Researcher: The target is 2,4-dihydroxyhept-2-ene-1,7-dioic acid aldolase from Pseudomonadota, or possibly one domain of it, and the binder is a nanobody.

Target sequence: MTTQTLTATSIANIRTEKARGYLIQLCKHFAHKIDATFADNKGRIAFGAGVCELNAEDENILIAQVSTANETQLTTLEDVVERHLKRFALKEELSVQWVRD

Starting nanobody: EVQLVESGGGLVQAGESLRLSCAASGSLGPLNVMGWYRQPPGKQREGVAAITSFGTTFYAESVKGRFAISKANAKNTVYLQMNSLRPEDTAVYYCKVLNVRGLYWGQGTQVTVSS

Computed backbone of the complex, before any changes:
Amino acid sequence: MTTQTLTATSIANIRTEKARGYLIQLCKHFAHKIDATFADNKGRIAFGAGVCELNAEDENILIAQVSTANETQLTTLEDVVERHLKRFALKEELSVQWVRD
Amino acid sequence: EVQLVESGGGLVQAGESLRLSCAASGSLGPLNVMGWYRQPPGKQREGVAAITSFGTTFYAESVKGRFAISKANAKNTVYLQMNSLRPEDTAVYYCKVLNVRGLYWGQGTQVTVSS
């Protein structure tokens, strides 16, 4: 390994007119079991394997950032976030493309 | 296009402090991670500290309690306060930004800590 990373991080920019709604729904979904909060078009979900931070200040763009200790955990957490968002999106097909560190 | 300019490097004695700055030009977007990596002589580049747009910080174990990452209210600038410097902190320090468009690196600033 030529570069030793501090964390594994990726960011996705998800175009949708329901950005704030999905942010709230995702945070509420996980709040049953883990530390998940939202306020002011921003959300944070503290998974055991890492953290997901959400921004919906632009009502037409949901931004999700996932940070974990390693790339394997990053792939897992990206999948968790993506699958839940796509399940919530009953009337549209979300395009989720992660930009990795 | 994001351009990163580091400053604040130099030669100091062990036990002294140094503050690095990294100014980013261009639009970073509402979510990003800014941070510092370093490459000691003859070794792999390693992560030192990072800060998210939400202010969540991450530190390498070797620097916890000695280094502090912060960012300015005037946006797009990240700082690394390096206290209690040791010879093993000697390295080229690089600023890094990750945003939705990609990964950006600065050209690096040399920090040398002598006994």

Where is the site?

Modeller: It spans several target strands and both chain ends. Numbering each chain sequentially, the binder's CDR1 lies against target T9, N55 and I63, its CDR2 around target E53, and its CDR3 on target I11 and the C-terminal tail. The framework meets the target's N-terminal tail. Every structure and binding effect here is a computed prediction, not a measurement.

Researcher: Is the binder replacement F54L harmful or helpful?

Modeller: Neither, by prediction, so the starting design remains the current lead. In CDR2, phenylalanine rests against target K42 and E53, while leucine reaches only E53. The aromatic ring seems dispensable.

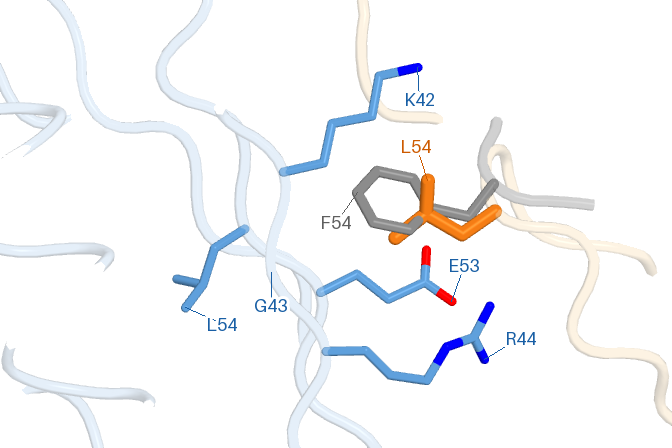
F54L near target K42 and E53, with the old side chain gray, the new one orange and target residues blue. Throughout, dashed lines are the polar contacts of just the one model drawn; a bond that most other predictions lack is treated as absent in the text.

Researcher: How does F58L compare with the current lead?

Modeller: It probably underperforms. The CDR2 ring lies against target L6 and T7, and leucine may cover that stretch less well. The mutant cannot be placed reliably, so its contacts are unknown.

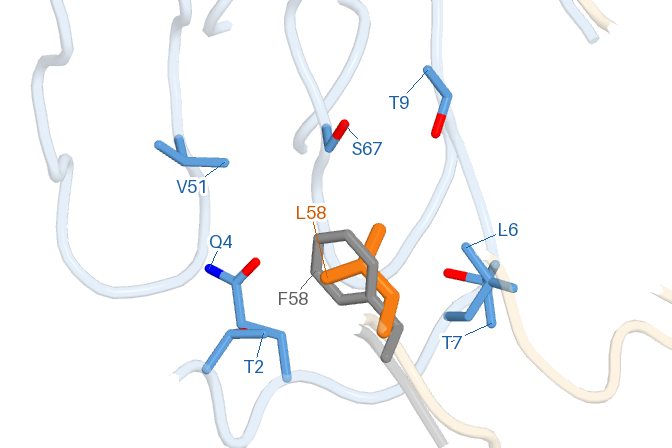
F58L with target L6, T7 and S67.

Researcher: Does the Y59I mutant bind more tightly than the current lead?

Modeller: No, it is predicted to bind about as tightly. Either side chain at this CDR2 position only grazes target L6, so little seems to be at stake.

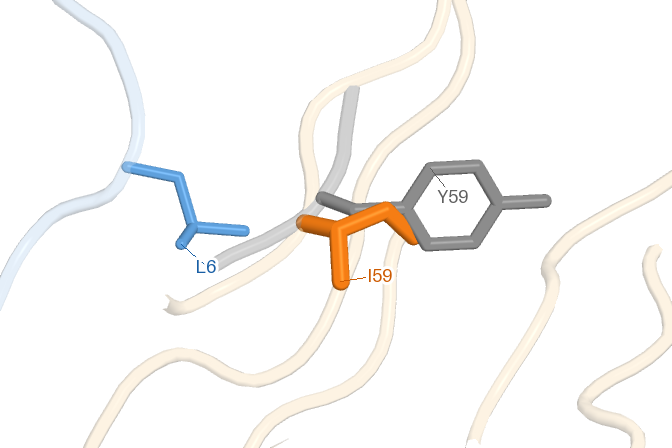
Y59I beside target L6.

Researcher: Should F54D+F58Y+L98Q be avoided?

Modeller: Yes, predicted binding drops. The original residues touch target K42 and E53, L6 and T7, and the patch around I11, respectively, and the mutant has no dependable placement. Aspartate could repel target E53, and glutamine could weaken nonpolar packing, but no single replacement can be blamed.

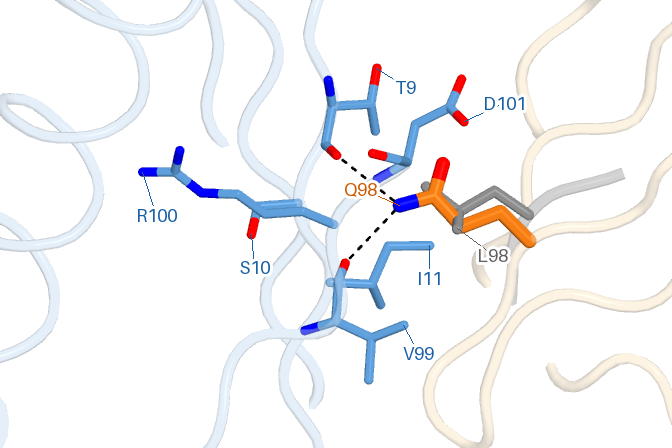
L98Q among target T9, I11, R100 and D101.

Researcher: Is L98F an upgrade?

Modeller: Yes, a large predicted upgrade, and it becomes the current lead. In CDR3, phenylalanine keeps leucine's contacts with target T9, I11, R100 and D101 and adds V99. The broader ring plausibly fills this partly nonpolar patch better. Elsewhere, binder F54 gains a backbone hydrogen bond to target E53, while binder T56 loses its bond to that residue and meets target V51.

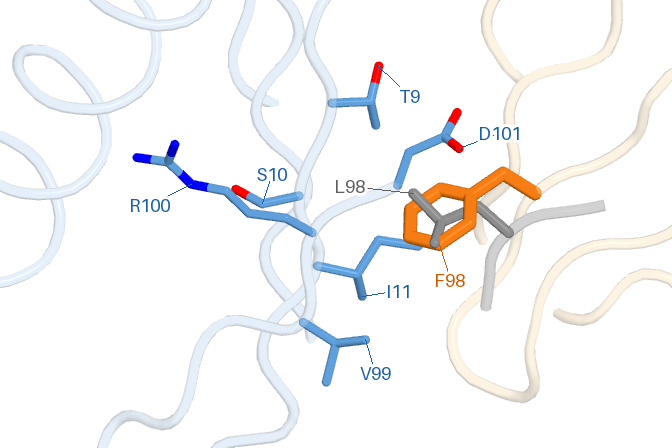
L98F among target T9, I11, V99, R100 and D101.

Researcher: Is V33I harmful or helpful?

Modeller: Helpful, the prediction suggests, and it joins L98F in the current lead. Both side chains sit against target T9 from CDR1. Isoleucine's extra carbon may make the fit snugger, though the unchanged contacts don't explain the gain.

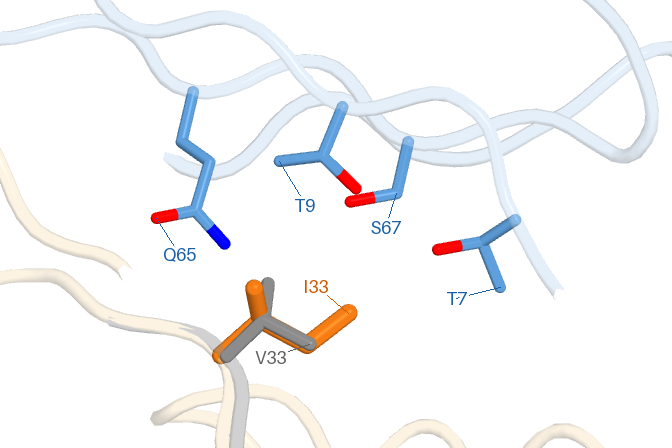
V33I near target T7, T9, Q65 and S67.

Researcher: Evaluate L31G+S53M+F54L against the current lead.

Modeller: It probably outperforms it, and all three replacements carry forward. Glycine gives up binder L31's packing on target E53, L54, N55, I63, A64 and Q65. Methionine, reaching from CDR2, takes over most of that surface and keeps serine's backbone hydrogen bond to target E53. Binder L54 still touches target K42 and E53. Glycine may make room for the long, flexible methionine, but their contributions aren't separated here.

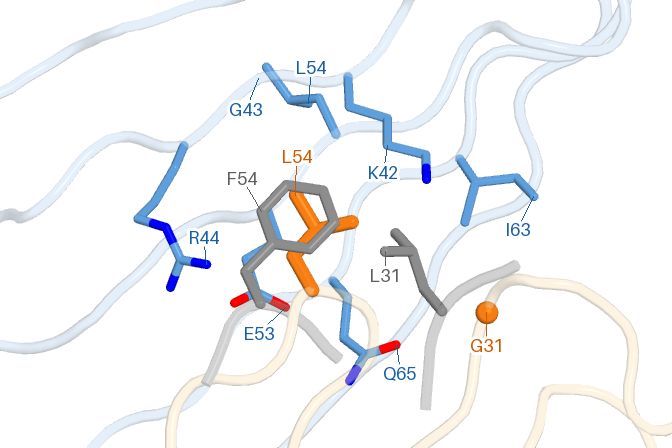
F54L and L31G with target K42, E53, I63 and Q65.

Researcher: Does N32F+T52I+Y59H bind more tightly than the current lead?

Modeller: No, less tightly, as modelled. Binder position 32 keeps its backbone hydrogen bond to target Q65, and position 59 still just brushes target L6. Isoleucine trades threonine's hydrogen bond to target E53 for packing on E53 and Q65. Removing a hydroxyl beside a carboxylate could be costly, although the other replacements may contribute.

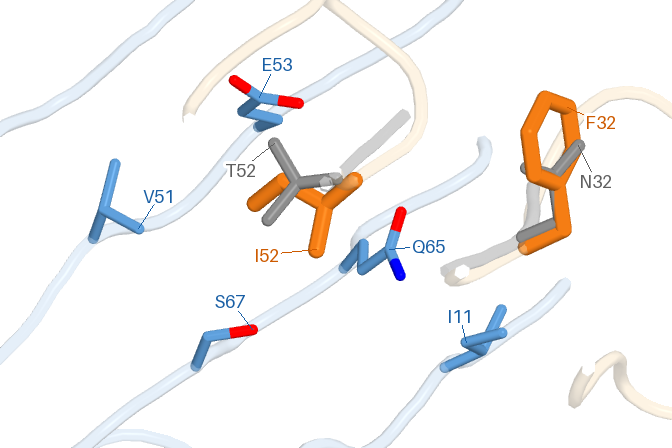
T52I and N32F near target E53 and Q65.

Researcher: Should T52E be avoided?

Modeller: Yes, computed binding drops sharply. The hydrogen bond to target E53 disappears, and the nanobody docks differently, with glutamate forming a salt bridge to target R15. Repulsion from target E53 probably disfavors the original arrangement, and a new salt bridge need not mean a better interface.

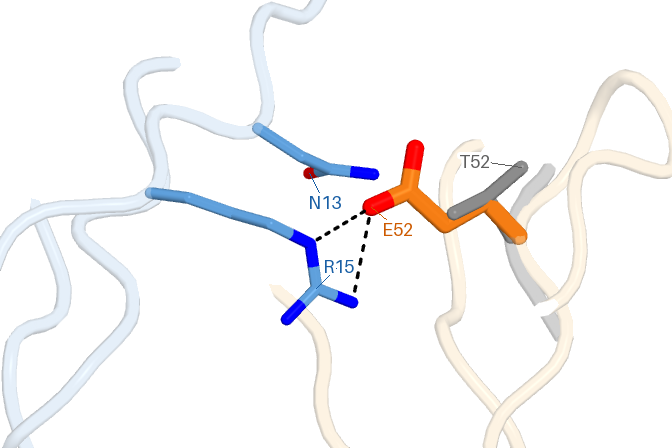
T52E near target N13 and R15, with the old binder overlaid on the mutant's pose.

Researcher: Is M53V+L54D+N99L an upgrade?

Modeller: No, a large predicted downgrade. The binder reorients: positions 53 and 54 leave target E53 for the area around target V99, while CDR3 position 99, formerly skimming target I11, makes a backbone hydrogen bond to target N55. Shortening methionine and bringing an acid toward target E53 are both plausible causes.

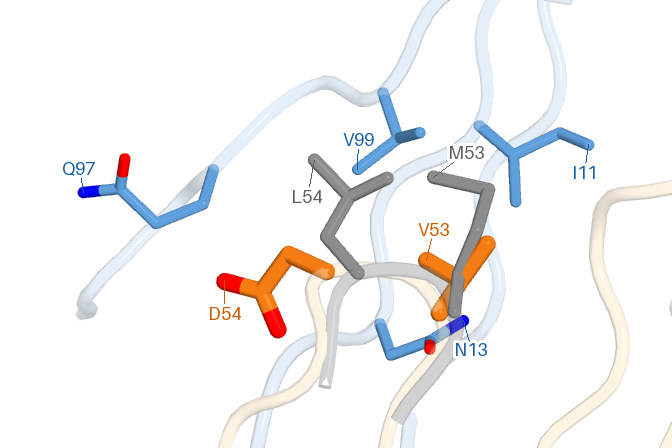
M53V and L54D near target N13, Q97 and V99, with the old binder overlaid on the mutant's pose.

Researcher: Is L54Y harmful or helpful?

Modeller: Apparently neither in the prediction, so leucine stays. Tyrosine keeps the contacts with target K42 and E53 and adds hydrogen bonds to target N55 and the backbone of target L54. However, binder M53 loses its packing on target L54, N55 and I63. The neighbors may compete for one surface, cancelling any gain.

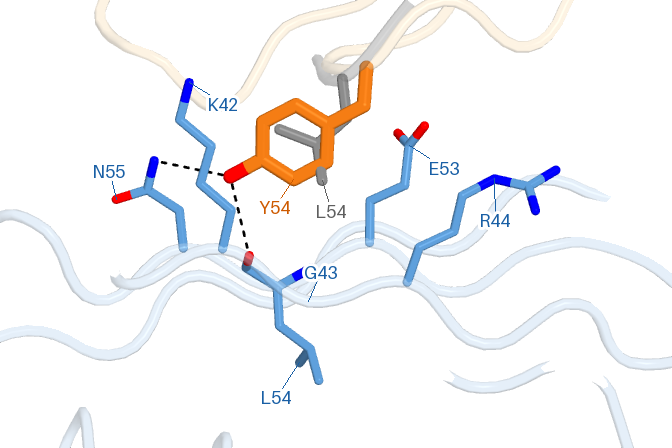
L54Y with target K42, E53, L54 and N55.

Researcher: How does L54G compare with the current lead?

Modeller: It probably underperforms by a wide margin. Leucine's packing on target K42 and E53 goes, along with its backbone hydrogen bond. The binder sits differently, and glycine finds no lasting partner. The side chain may be needed to hold this loop in place.

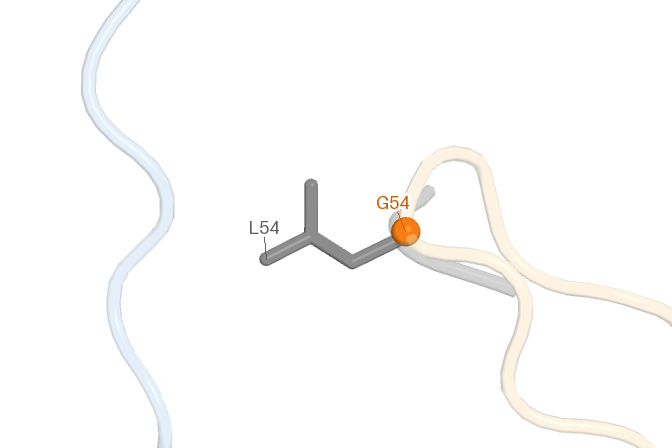
L54G, with the old binder overlaid on the mutant's pose and no target residue near enough to draw.

Researcher: Does the F58R mutant bind more tightly than the current lead?

Modeller: No, it is expected to bind far less tightly. In the current lead, the ring lies on target T7 and S67. Arginine ends up against the like-charged target R15 in a rearranged complex. Together with F58L, this suggests the original spot suits a flat, uncharged ring.

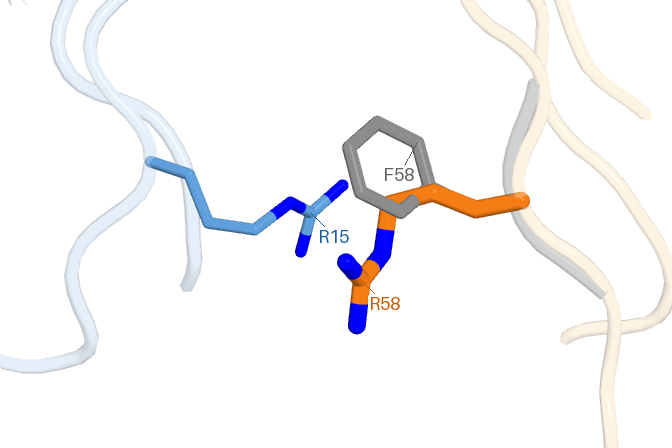
F58R beside target R15, with the old binder overlaid on the mutant's pose.

Researcher: Should N32D be avoided?

Modeller: Yes, modelled binding drops. The backbone hydrogen bond to target Q65 is lost, binder P30 leaves target N55 and I63, and binder I33 leaves target T9. Aspartate is about asparagine's size, so its charge may be what unsettles CDR1.

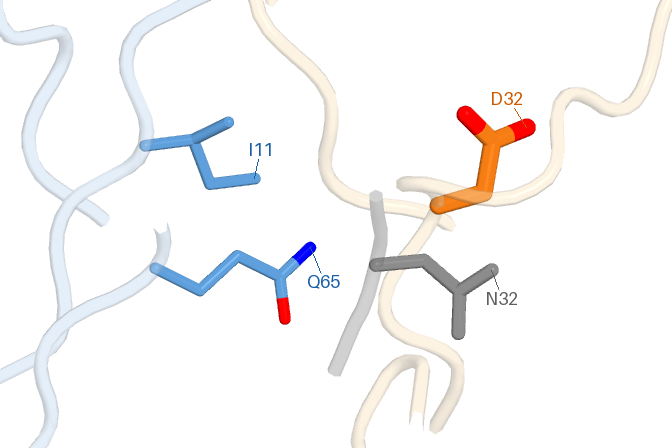
N32D near target I11 and Q65.

Researcher: Is V100I an upgrade?

Modeller: No, more of a predicted sidegrade, and valine stays. Both CDR3 side chains touch target I11, N13 and V99, so valine seems large enough already. Binder F98 regains target T9, while binder P30 loses target N55.

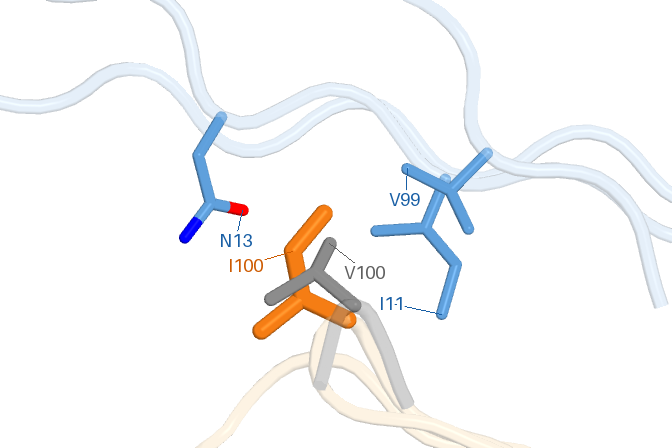
V100I against target I11, N13 and V99.

Researcher: Is G31N harmful or helpful?

Modeller: Very harmful, according to the prediction. Asparagine settles against target I63 and Q65, which glycine hardly reaches, and binder M53 loses target L54, I63 and Q65. This supports the idea that glycine leaves space for methionine, whose packing a polar amide replaces poorly.

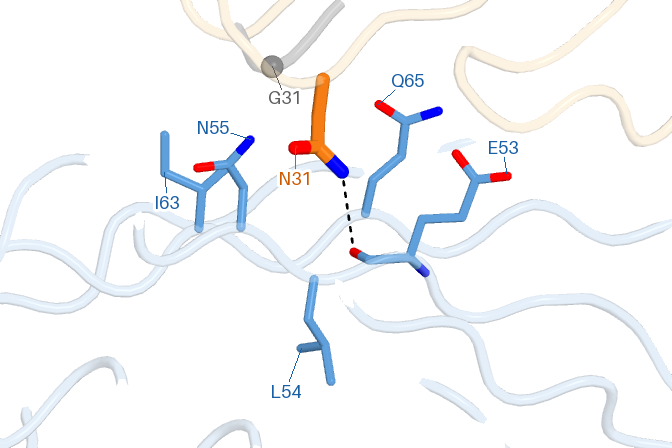
G31N near target L54, I63 and Q65.

Researcher: Evaluate T56R against the current lead.

Modeller: It probably underperforms badly. This CDR2 threonine hydrogen-bonds to target R44 and E53, whereas arginine bonds to target Q97 in another binding orientation. A small hydroxyl can serve both charged partners, while a long cation may crowd them or repel target R44.

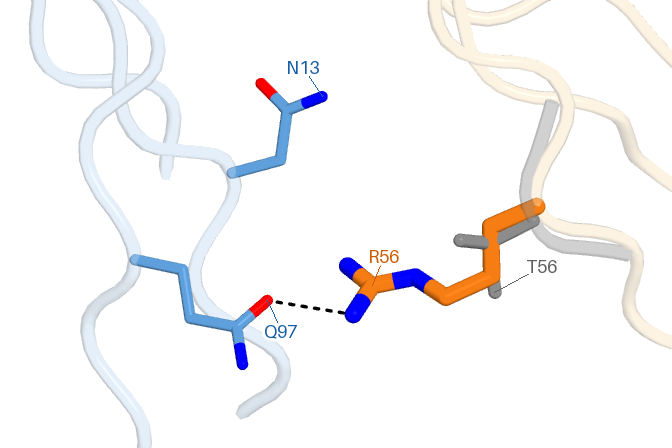
T56R near target N13 and Q97, with the old binder overlaid on the mutant's pose.

Researcher: Does G31Q+T52I+L54N bind more tightly than the current lead?

Modeller: No, far less tightly, by prediction. The binder shifts, and positions 52 and 54 lose their hydrogen bonds to target E53. Glutamine meets target I11, isoleucine meets target N13, and asparagine scarcely reaches target Q97 and V99. Any of the three could disturb the fit around target E53.

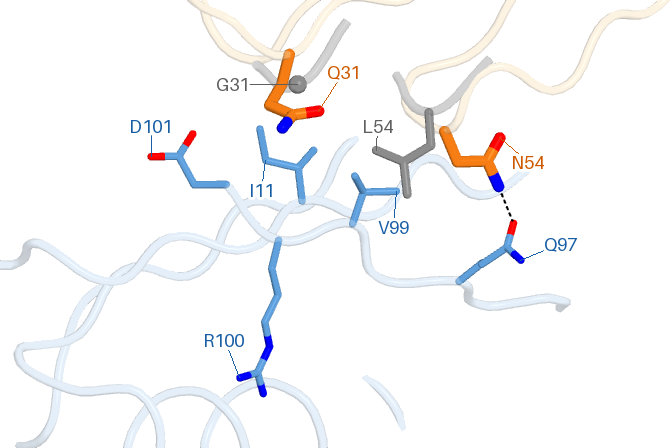
L54N and G31Q near target I11, Q97 and V99, with the old binder overlaid on the mutant's pose.

Researcher: Should L54I be avoided?

Modeller: Yes, predicted binding falls steeply. Isoleucine contacts target Q97 and V99 instead of K42 and E53, and binder M53 loses its backbone hydrogen bond to target E53. Unlike leucine, phenylalanine and tyrosine, isoleucine branches right beside the backbone, which may distort the loop.

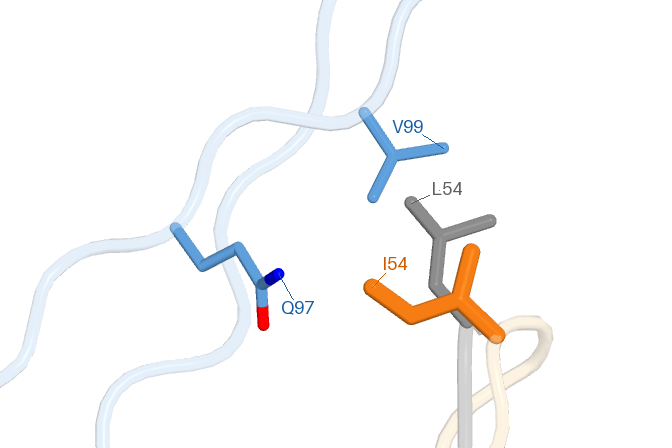
L54I with target Q97 and V99.

Researcher: Which design comes out best overall?

Modeller: The one carrying L31G+V33I+S53M+F54L+L98F. It is predicted to bind far better than the starting nanobody, with a confidently modelled interface.

Final sequence: EVQLVESGGGLVQAGESLRLSCAASGSLGPGNIMGWYRQPPGKQREGVAAITMLGTTFYAESVKGRFAISKANAKNTVYLQMNSLRPEDTAVYYCKVFNVRGLYWGQGTQVTVSS

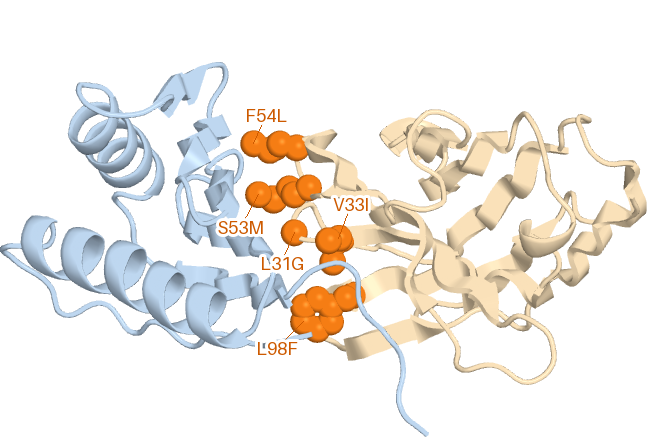
The final complex, with the target pale blue, the binder pale orange and side chains that differ from the start as orange spheres.

Researcher: What does this target want from a binder?

Modeller: The predictions favor a CDR2 fitted around target E53, with small hydroxyl side chains at binder positions 52 and 56 and backbone hydrogen bonds from 53 and 54. They favor binder M53 paired with G31, and leucine, phenylalanine or tyrosine at 54.

They also favor binder F98 on the patch around target I11 and V99, flanked by valine or isoleucine at binder position 100. Binder F58 suits target T7 and S67, binder I33 suits target T9, and neutral N32 holds target Q65 through a backbone bond. The framework contacts with the target's N-terminal tail and the salt bridge from binder K96 to target D101 persist, though no mutant tests them.

On the binder, the predictions argue against acids at 32 or 52, arginine at 56 or 58, leucine at 58, glycine or isoleucine at 54, and a side chain at 31 that crowds M53.